Nanobody recognition of a Bradyrhizobium STAS/SEC14 domain protein

The target is a STAS/SEC14 domain-containing protein from Bradyrhizobium: MIEVDADLEEGIVTARFRGAVTNREFIDLATTIANFGSVDRVLVYLDWVGIDRWAFSVPTAGGVNEWRRARKMIARAALVHQPRLNRQAAWLAAFLRKEGVKVRSWRPQNADAAATWLRIV

The starting binder is a nanobody, numbered sequentially along its chain: QVQLQESGGGTVQPGGSLKLSCSAAPEFLLNVIVVGWFRQAPGQEREFVAGINLYAESTYYADSVKGRFTISRDNAMNAVYLQMNSVKAEDTAVYYCAATKRIYLSDPGQGYAYWGQGTQVTVSS

The two are predicted to dock like this:
Amino acid sequence: MIEVDADLEEGIVTARFRGAVTNREFIDLATTIANFGSVDRVLVYLDWVGIDRWAFSVPTAGGVNEWRRARKMIARAALVHQPRLNRQAAWLAAFLRKEGVKVRSWRPQNADAAATWLRIV
Amino acid sequence: QVQLQESGGGTVQPGGSLKLSCSAAPEFLLNVIVVGWFRQAPGQEREFVAGINLYAESTYYADSVKGRFTISRDNAMNAVYLQMNSVKAEDTAVYYCAATKRIYLSDPGQGYAYWGQGTQVTVSS
Repeated sequence: MIEVDADLEEGIVTARFRGAVTNREFIDLATTIANFGSVDRVLVYLDWVGIDRWAFSVPTAGGVNEWRRARKMIARAALVHQPRLNRQAAWLAAFLRKEGVKVRSWRPQNADAAATWLRIV
Repeated sequence: QVQLQESGGGTVQPGGSLKLSCSAAPEFLLNVIVVGWFRQAPGQEREFVAGINLYAESTYYADSVKGRFTISRDNAMNAVYLQMNSVKAEDTAVYYCAATKRIYLSDPGQGYAYWGQGTQVTVSS
């Protein structure tokens, strides 16, 4: 499950991952981000603390294309996760950085610092 | 304050069609991720009918209306529509437009915080 919350006035998208995450949800998140901002790139807070598993093994070509669109609309991304997700977090961070996105990973106990860092102008 | 306005309700014969409209001020929709339709028949709980993600344009339907109802959006008009086809007596209800700034992408019937006043749909011969 992915819960998405948007704050257009601050330009921040918060996505909280819980339990099993489907390919459709992950693609819909990308499309939401890609179409969210009209002028300015957004700040993205990715909370992976509650994720149990990915309910898909390989991203589809359509899913990769939607995330290519989404990363063009992201200025910074904070990624909060447990150590067991280090590989997946590193993959997403590298993918986003190809478009110049500033990405940092954070342990759950540092979530407040992640939120502060995300808002630094 | 009501920031969502339903229209298009009325009486329709079984097997007929009706189109409901939900409109809102443009600045309200900028912070909304999902617009949905709910319905409530007399003596029953409000139930989810359909929803649309305003950014991804993904659509969601209750099983009871799948294949008969279509939700759509007109960005230029800041409106969301519910096209009701092949209507049945059990579709008789007050229909509510609802909105949320939060979506549960696996359960789109939850988390709606903003509600319209409702519009009556009556299916009768």

All structures and binding changes described here are computational predictions, not experimental observations.

The first design mutates the binder's asparagine 31 to arginine in CDR1 and alanine 56 to glutamate in CDR2. Predicted binding is reduced relative to the starting nanobody, which remains the reference. Neither is placed confidently on the target, so contacts cannot explain the difference.

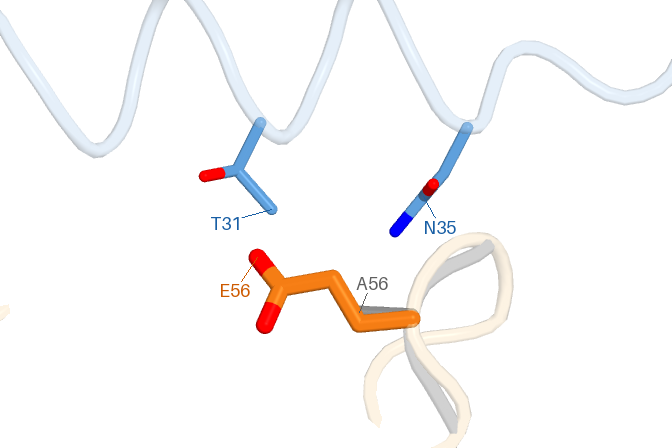
Alanine 56 to glutamate near target Thr31 and Asn35, with the old binder overlaid on the new pose (old side chain gray, new orange, target residues blue). Only one of the repeated predictions is pictured each time, with dashes for its possible hydrogen bonds; the discussion ignores those that don't recur across predictions.

In CDR3, arginine 102 to phenylalanine with isoleucine 103 to valine gives a predicted loss. The loop sheds a positive charge and gains an aromatic ring, but its placement stays uncertain.

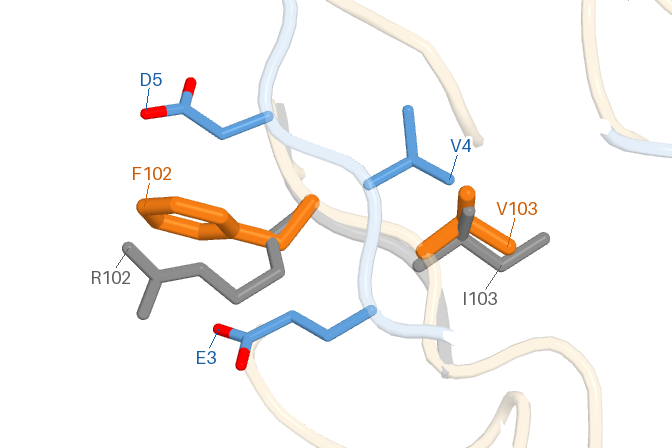
Arginine 102 to phenylalanine and isoleucine 103 to valine, with target Glu3, Val4 and Asp5.

Combining alanine 56 to glycine, threonine 59 to alanine and arginine 102 to glutamine is computed to be unfavorable. All three side chains shrink, and no reliable binding mode emerges.

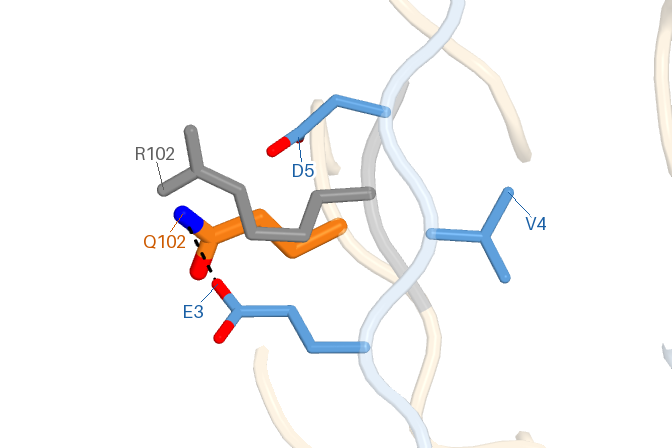
Arginine 102 to glutamine beside target Glu3, Val4 and Asp5.

A design with tyrosine 55 to threonine and lysine 101 to asparagine is inferior by the score. CDR2 gives up a ring and CDR3 a charge, without a dependable pose in which to judge either.

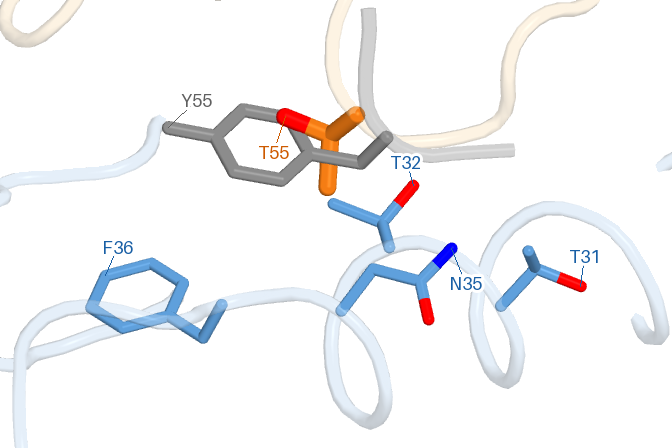
Tyrosine 55 to threonine, with target Thr31, Thr32, Asn35 and Phe36.

With tyrosine 55 to aspartate, arginine 102 to phenylalanine and leucine 105 to valine, the modelled interface deteriorates. Its geometry is too uncertain to suggest a cause.

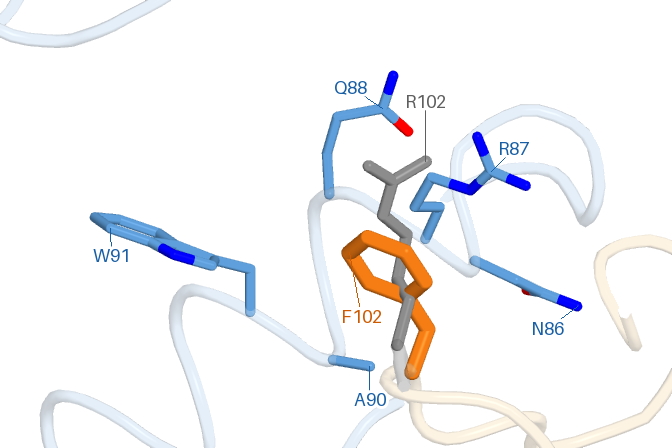
Arginine 102 to phenylalanine near target Arg87, Gln88 and Trp91, with the old binder overlaid on the new pose.

Isoleucine 33 to glycine, arginine 102 to isoleucine and tyrosine 104 to tryptophan together reduce predicted binding. The extra hydrophobic surface in CDR3 finds no settled site in this combination.

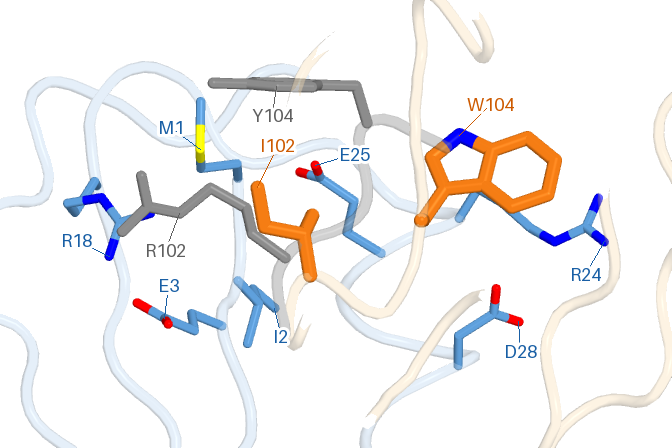
Tyrosine 104 to tryptophan and arginine 102 to isoleucine near target Ile2, Glu3, Arg24 and Glu25, with the old binder overlaid on the new pose.

Pairing serine 58 to aspartate with tyrosine 104 to methionine brings a predicted loss. Docking is still ambiguous, and the starting nanobody is still the reference.

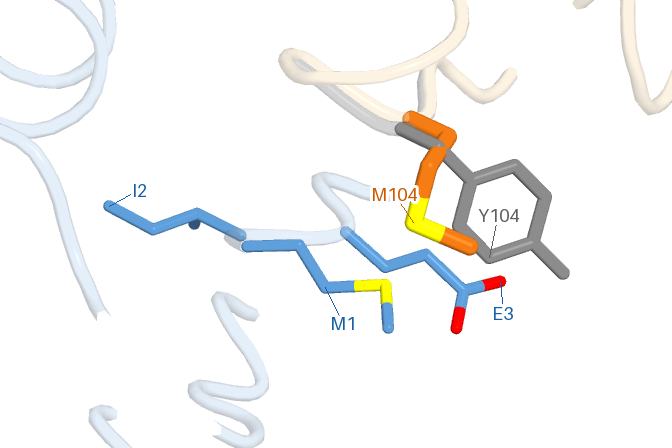
Tyrosine 104 to methionine beside target Met1, Ile2 and Glu3.

The next design carries glutamate 57 to leucine, arginine 102 to leucine and glycine 111 to aspartate. The modelled interface improves, and this becomes the reference. A defined pose appears, with CDR3 running along the target's N-terminal strand and binder Leu102 resting against target Glu3 and Asp5. Binder Leu57 and Asp111 have no persistent partners. Leucine may suit the strand's surface, but earlier designs with hydrophobic residues at 102 scored worse, and no single mutation can be credited.

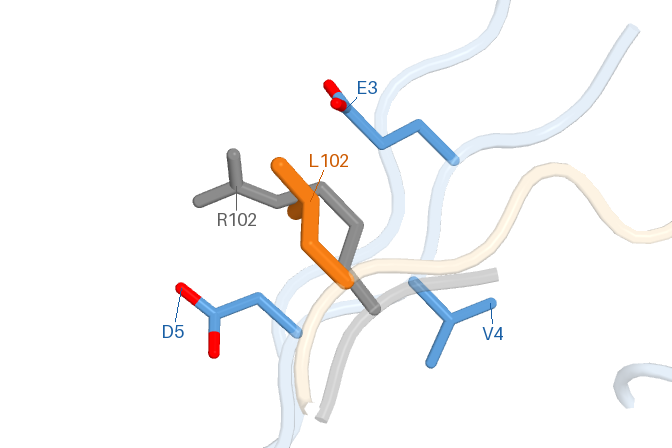
Arginine 102 to leucine, with target Glu3, Val4 and Asp5.

Leucine 105 to proline with proline 108 to serine yields a predicted gain, and both are carried forward. Binder Leu105 had formed a backbone hydrogen bond with target Ile2 and packed against Ile2, Val4, Asp28 and Leu29. Pro105 keeps none of this, and position 108 has no stable contact before or after.

Instead, the pose shifts. Binder Ile103 moves its backbone hydrogen bond from target Val4 to Ile2, while binder Lys101 takes over the pairing with Val4 and forms a salt bridge to target Asp5. Binder Ile33 and Tyr55 leave target Ala6 and Asn35, respectively. Proline lacks a backbone NH, so it plausibly discourages the old strand pairing and favors one displaced by two residues.

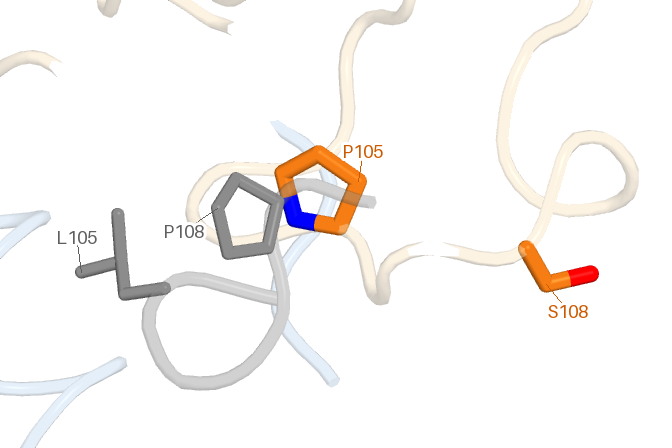
Leucine 105 to proline and proline 108 to serine, with the old binder overlaid on the new pose and no target residue close enough to draw.

A design combining leucine 30 to arginine, tyrosine 104 to lysine and glycine 109 to proline is superior by the score and becomes the reference. Binder residue 30 exchanges a glancing contact with target Ala6 for one with Leu8. Lys104 loses the tyrosine's packing on target Arg24 and Glu25, and residue 109 remains without a partner. The new contacts lie elsewhere, with binder Ile33 meeting Thr32 and Tyr55 regaining Asn35 on the target helix. Better seating against that helix may account for the gain.

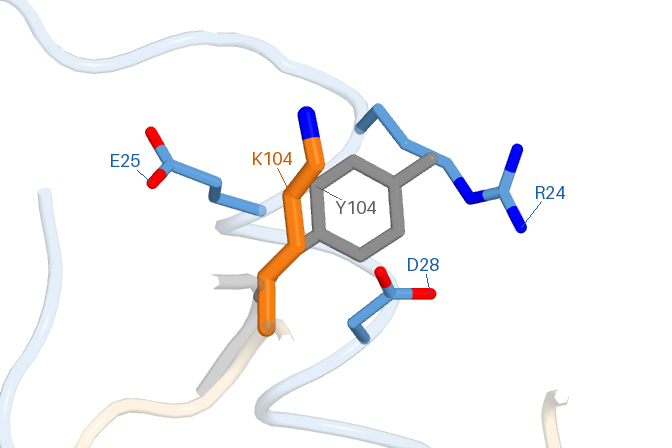
Tyrosine 104 to lysine near target Arg24, Glu25 and Asp28.

Mutating arginine 30 to lysine, isoleucine 33 to glycine and isoleucine 103 to asparagine causes a large predicted loss. The pose is no longer reliable. In the reference, binder Ile33 covers target Val4 and Thr32, and Ile103 lies between strand and helix against target Ile2, Glu25, Asp28, Leu29 and Thr32. Deleting one side chain and making the other polar probably strips the interface of its hydrophobic center.

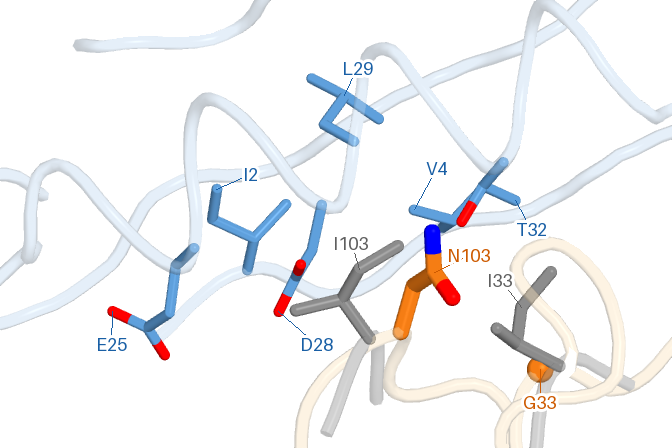
Isoleucine 103 to asparagine and isoleucine 33 to glycine, overlaid on the reference pose with target Ile2, Val4, Leu29 and Thr32.

Isoleucine 33 to glutamate with leucine 102 to tyrosine is computed to be strongly unfavorable. Again the nanobody has no settled position. A carboxylate would be costly to bury against target Val4 and Thr32, although the tyrosine may also disturb the packing that binder Leu102 makes on target Met1 and Glu3.

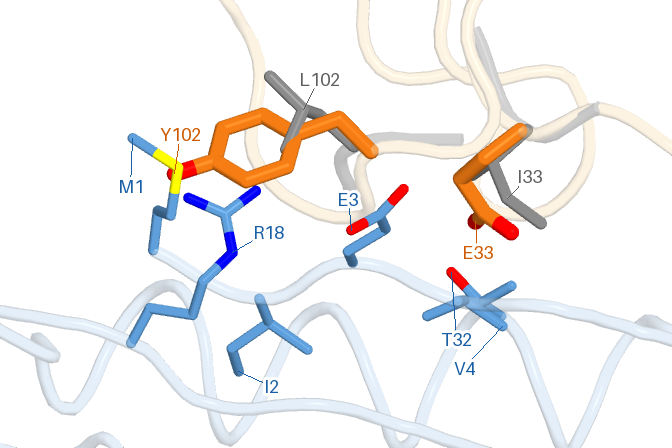
Leucine 102 to tyrosine and isoleucine 33 to glutamate, overlaid on the reference pose with target Met1, Glu3, Val4 and Thr32.

With arginine 30 to tyrosine and isoleucine 33 to asparagine, predicted binding is sharply reduced. The defined pose disappears. Because binder Arg30 only grazes target Leu8, the loss of Ile33 from target Val4 and Thr32 is the likelier cause. Glycine, glutamate and asparagine all lack its branched hydrocarbon surface, though none is tested alone.

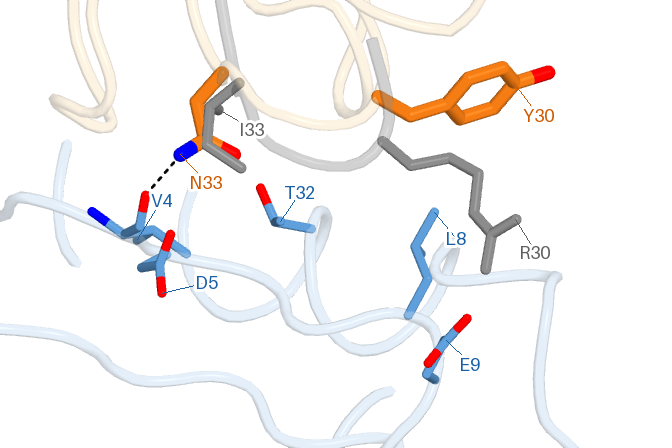
Isoleucine 33 to asparagine and arginine 30 to tyrosine, with target Val4, Leu8, Glu9 and Thr32.

Arginine 30 to proline, asparagine 31 to glutamate and asparagine 53 to serine make a design far inferior by the score. Binder Pro30 packs on target Ala6 and Leu8, while Glu31 loses the asparagine's light touch on Ala6. In CDR2, the hydrogen bond from Asn53 to target Thr32 is gone, and the shorter serine only brushes target Asp28. Binder Ile33 also leaves Thr32, suggesting that peripheral packing cannot replace a hold on the helix.

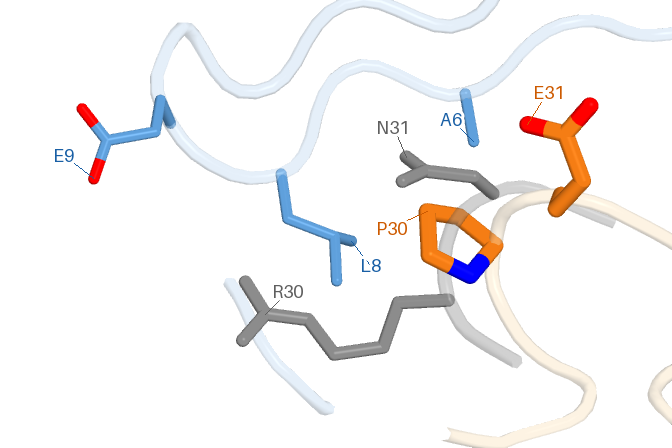
Arginine 30 to proline and asparagine 31 to glutamate beside target Ala6, Leu8 and Glu9.

The modelled interface deteriorates markedly with asparagine 31 to tyrosine, tyrosine 55 to proline and lysine 101 to arginine. Binder Pro55 retains contact with target Thr32 and the backbone hydrogen bond to Asn35, but loses the ring's packing on Asn35 and Phe36. Arg101 still pairs with target Val4, yet lies against Glu3 and makes no salt bridge to Asp5. Binder Tyr31 has no steady partner, and Leu102 leaves target Met1. New polar links from binder Arg30, Ser58 and Tyr60 to target Glu9, Asp28 and Arg24, respectively, apparently do not compensate.

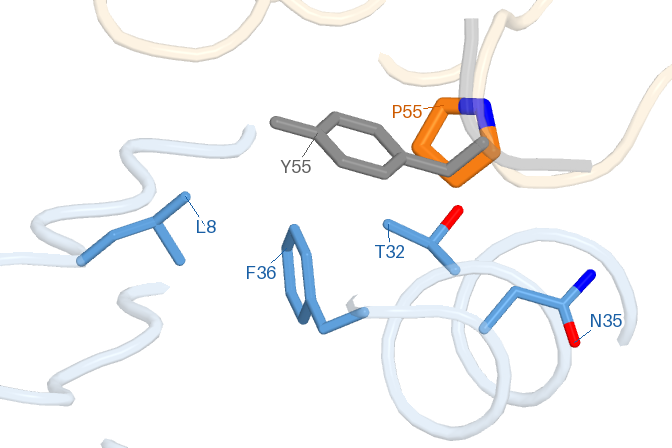
Tyrosine 55 to proline, with target Thr32, Asn35 and Phe36.

Asparagine 31 to arginine with tyrosine 55 to leucine also produces a large predicted loss. Binder Arg31 has no stable contact, and Leu55, like proline, keeps target Thr32 and the backbone bond while losing the packing on Asn35 and Phe36. Binder Ile33 and Ile103 both leave Thr32, although Tyr60, Lys101 and Ile103 pick up target Arg24, Glu3 and Val4, respectively. An aliphatic side chain seems a poor substitute for the broad ring at 55, with the caveat that both designs also alter position 31.

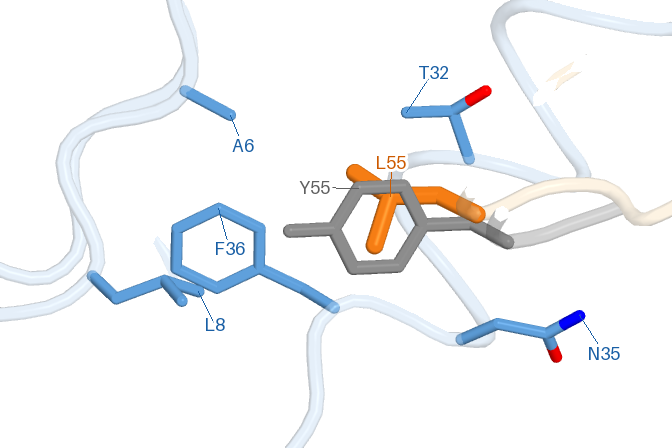
Tyrosine 55 to leucine, with target Thr32, Asn35 and Phe36.

Valine 34 to serine with glutamine 110 to glutamate greatly improves predicted binding, and both are kept. Neither position contacts the target steadily, before or after. However, binder Ile33 now reaches target Phe36, Ser58 hydrogen-bonds to target Asp28, and Ile103 adds packing on target Val4. The effect appears indirect, perhaps through an adjustment of the loops, and cannot be assigned to either mutation.

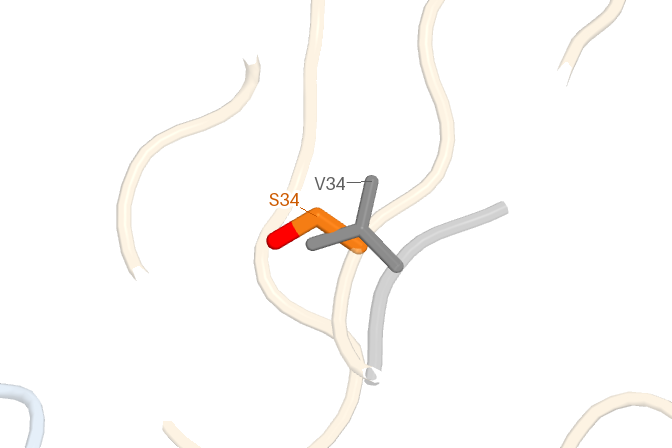
Valine 34 to serine, with no target residue close enough to draw.

This design is the best overall, with a confidently modelled interface and predicted binding far above that of the start: QVQLQESGGGTVQPGGSLKLSCSAAPEFLRNVISVGWFRQAPGQEREFVAGINLYALSTYYADSVKGRFTISRDNAMNAVYLQMNSVKAEDTAVYYCAATKLIKPSDSPEDYAYWGQGTQVTVSS

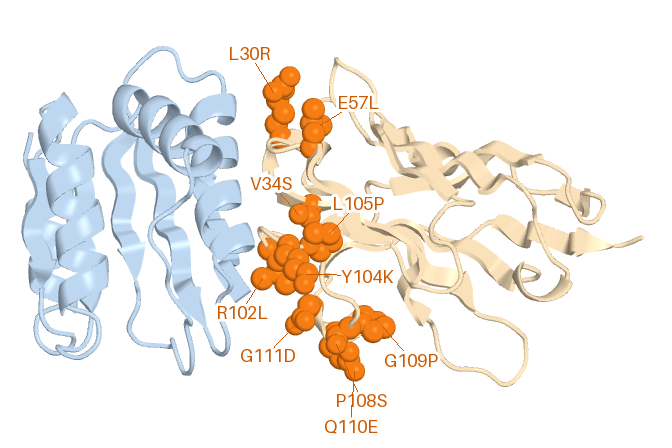
The final complex, with the target pale blue, the binder pale orange and side chains that differ from the start as orange spheres.

The predictions favor a binder that pairs with the target's N-terminal strand while covering the adjacent helix. On the strand, binder Lys101 and Ile103 make backbone hydrogen bonds to target Val4 and Ile2, the lysine's charge meets target Asp5, and Leu102 lies over target Met1 and Glu3. Branched hydrophobic side chains suit the center, where binder Ile103 contacts target Ile2, Val4, Leu29 and Thr32, and Ile33 contacts target Val4, Thr32 and Phe36.

Along the helix, the favored features are an aromatic ring at binder position 55 against target Thr32, Asn35 and Phe36, and hydrogen-bonding side chains from Asn53 to target Thr32 and from Ser58 and Tyr60 to target Asp28. Binder Ala56 and Lys104 add packing on target Thr31 and Glu25. Pro105, Ser34 and Glu110 belong to favorable combinations without steadily touching the target. The predictions argue against glycine or polar residues at 33, a polar residue at 103, a shorter side chain at 53, losing the ring at 55 and giving up the salt bridge at 101, though each inference rests on designs with several mutations.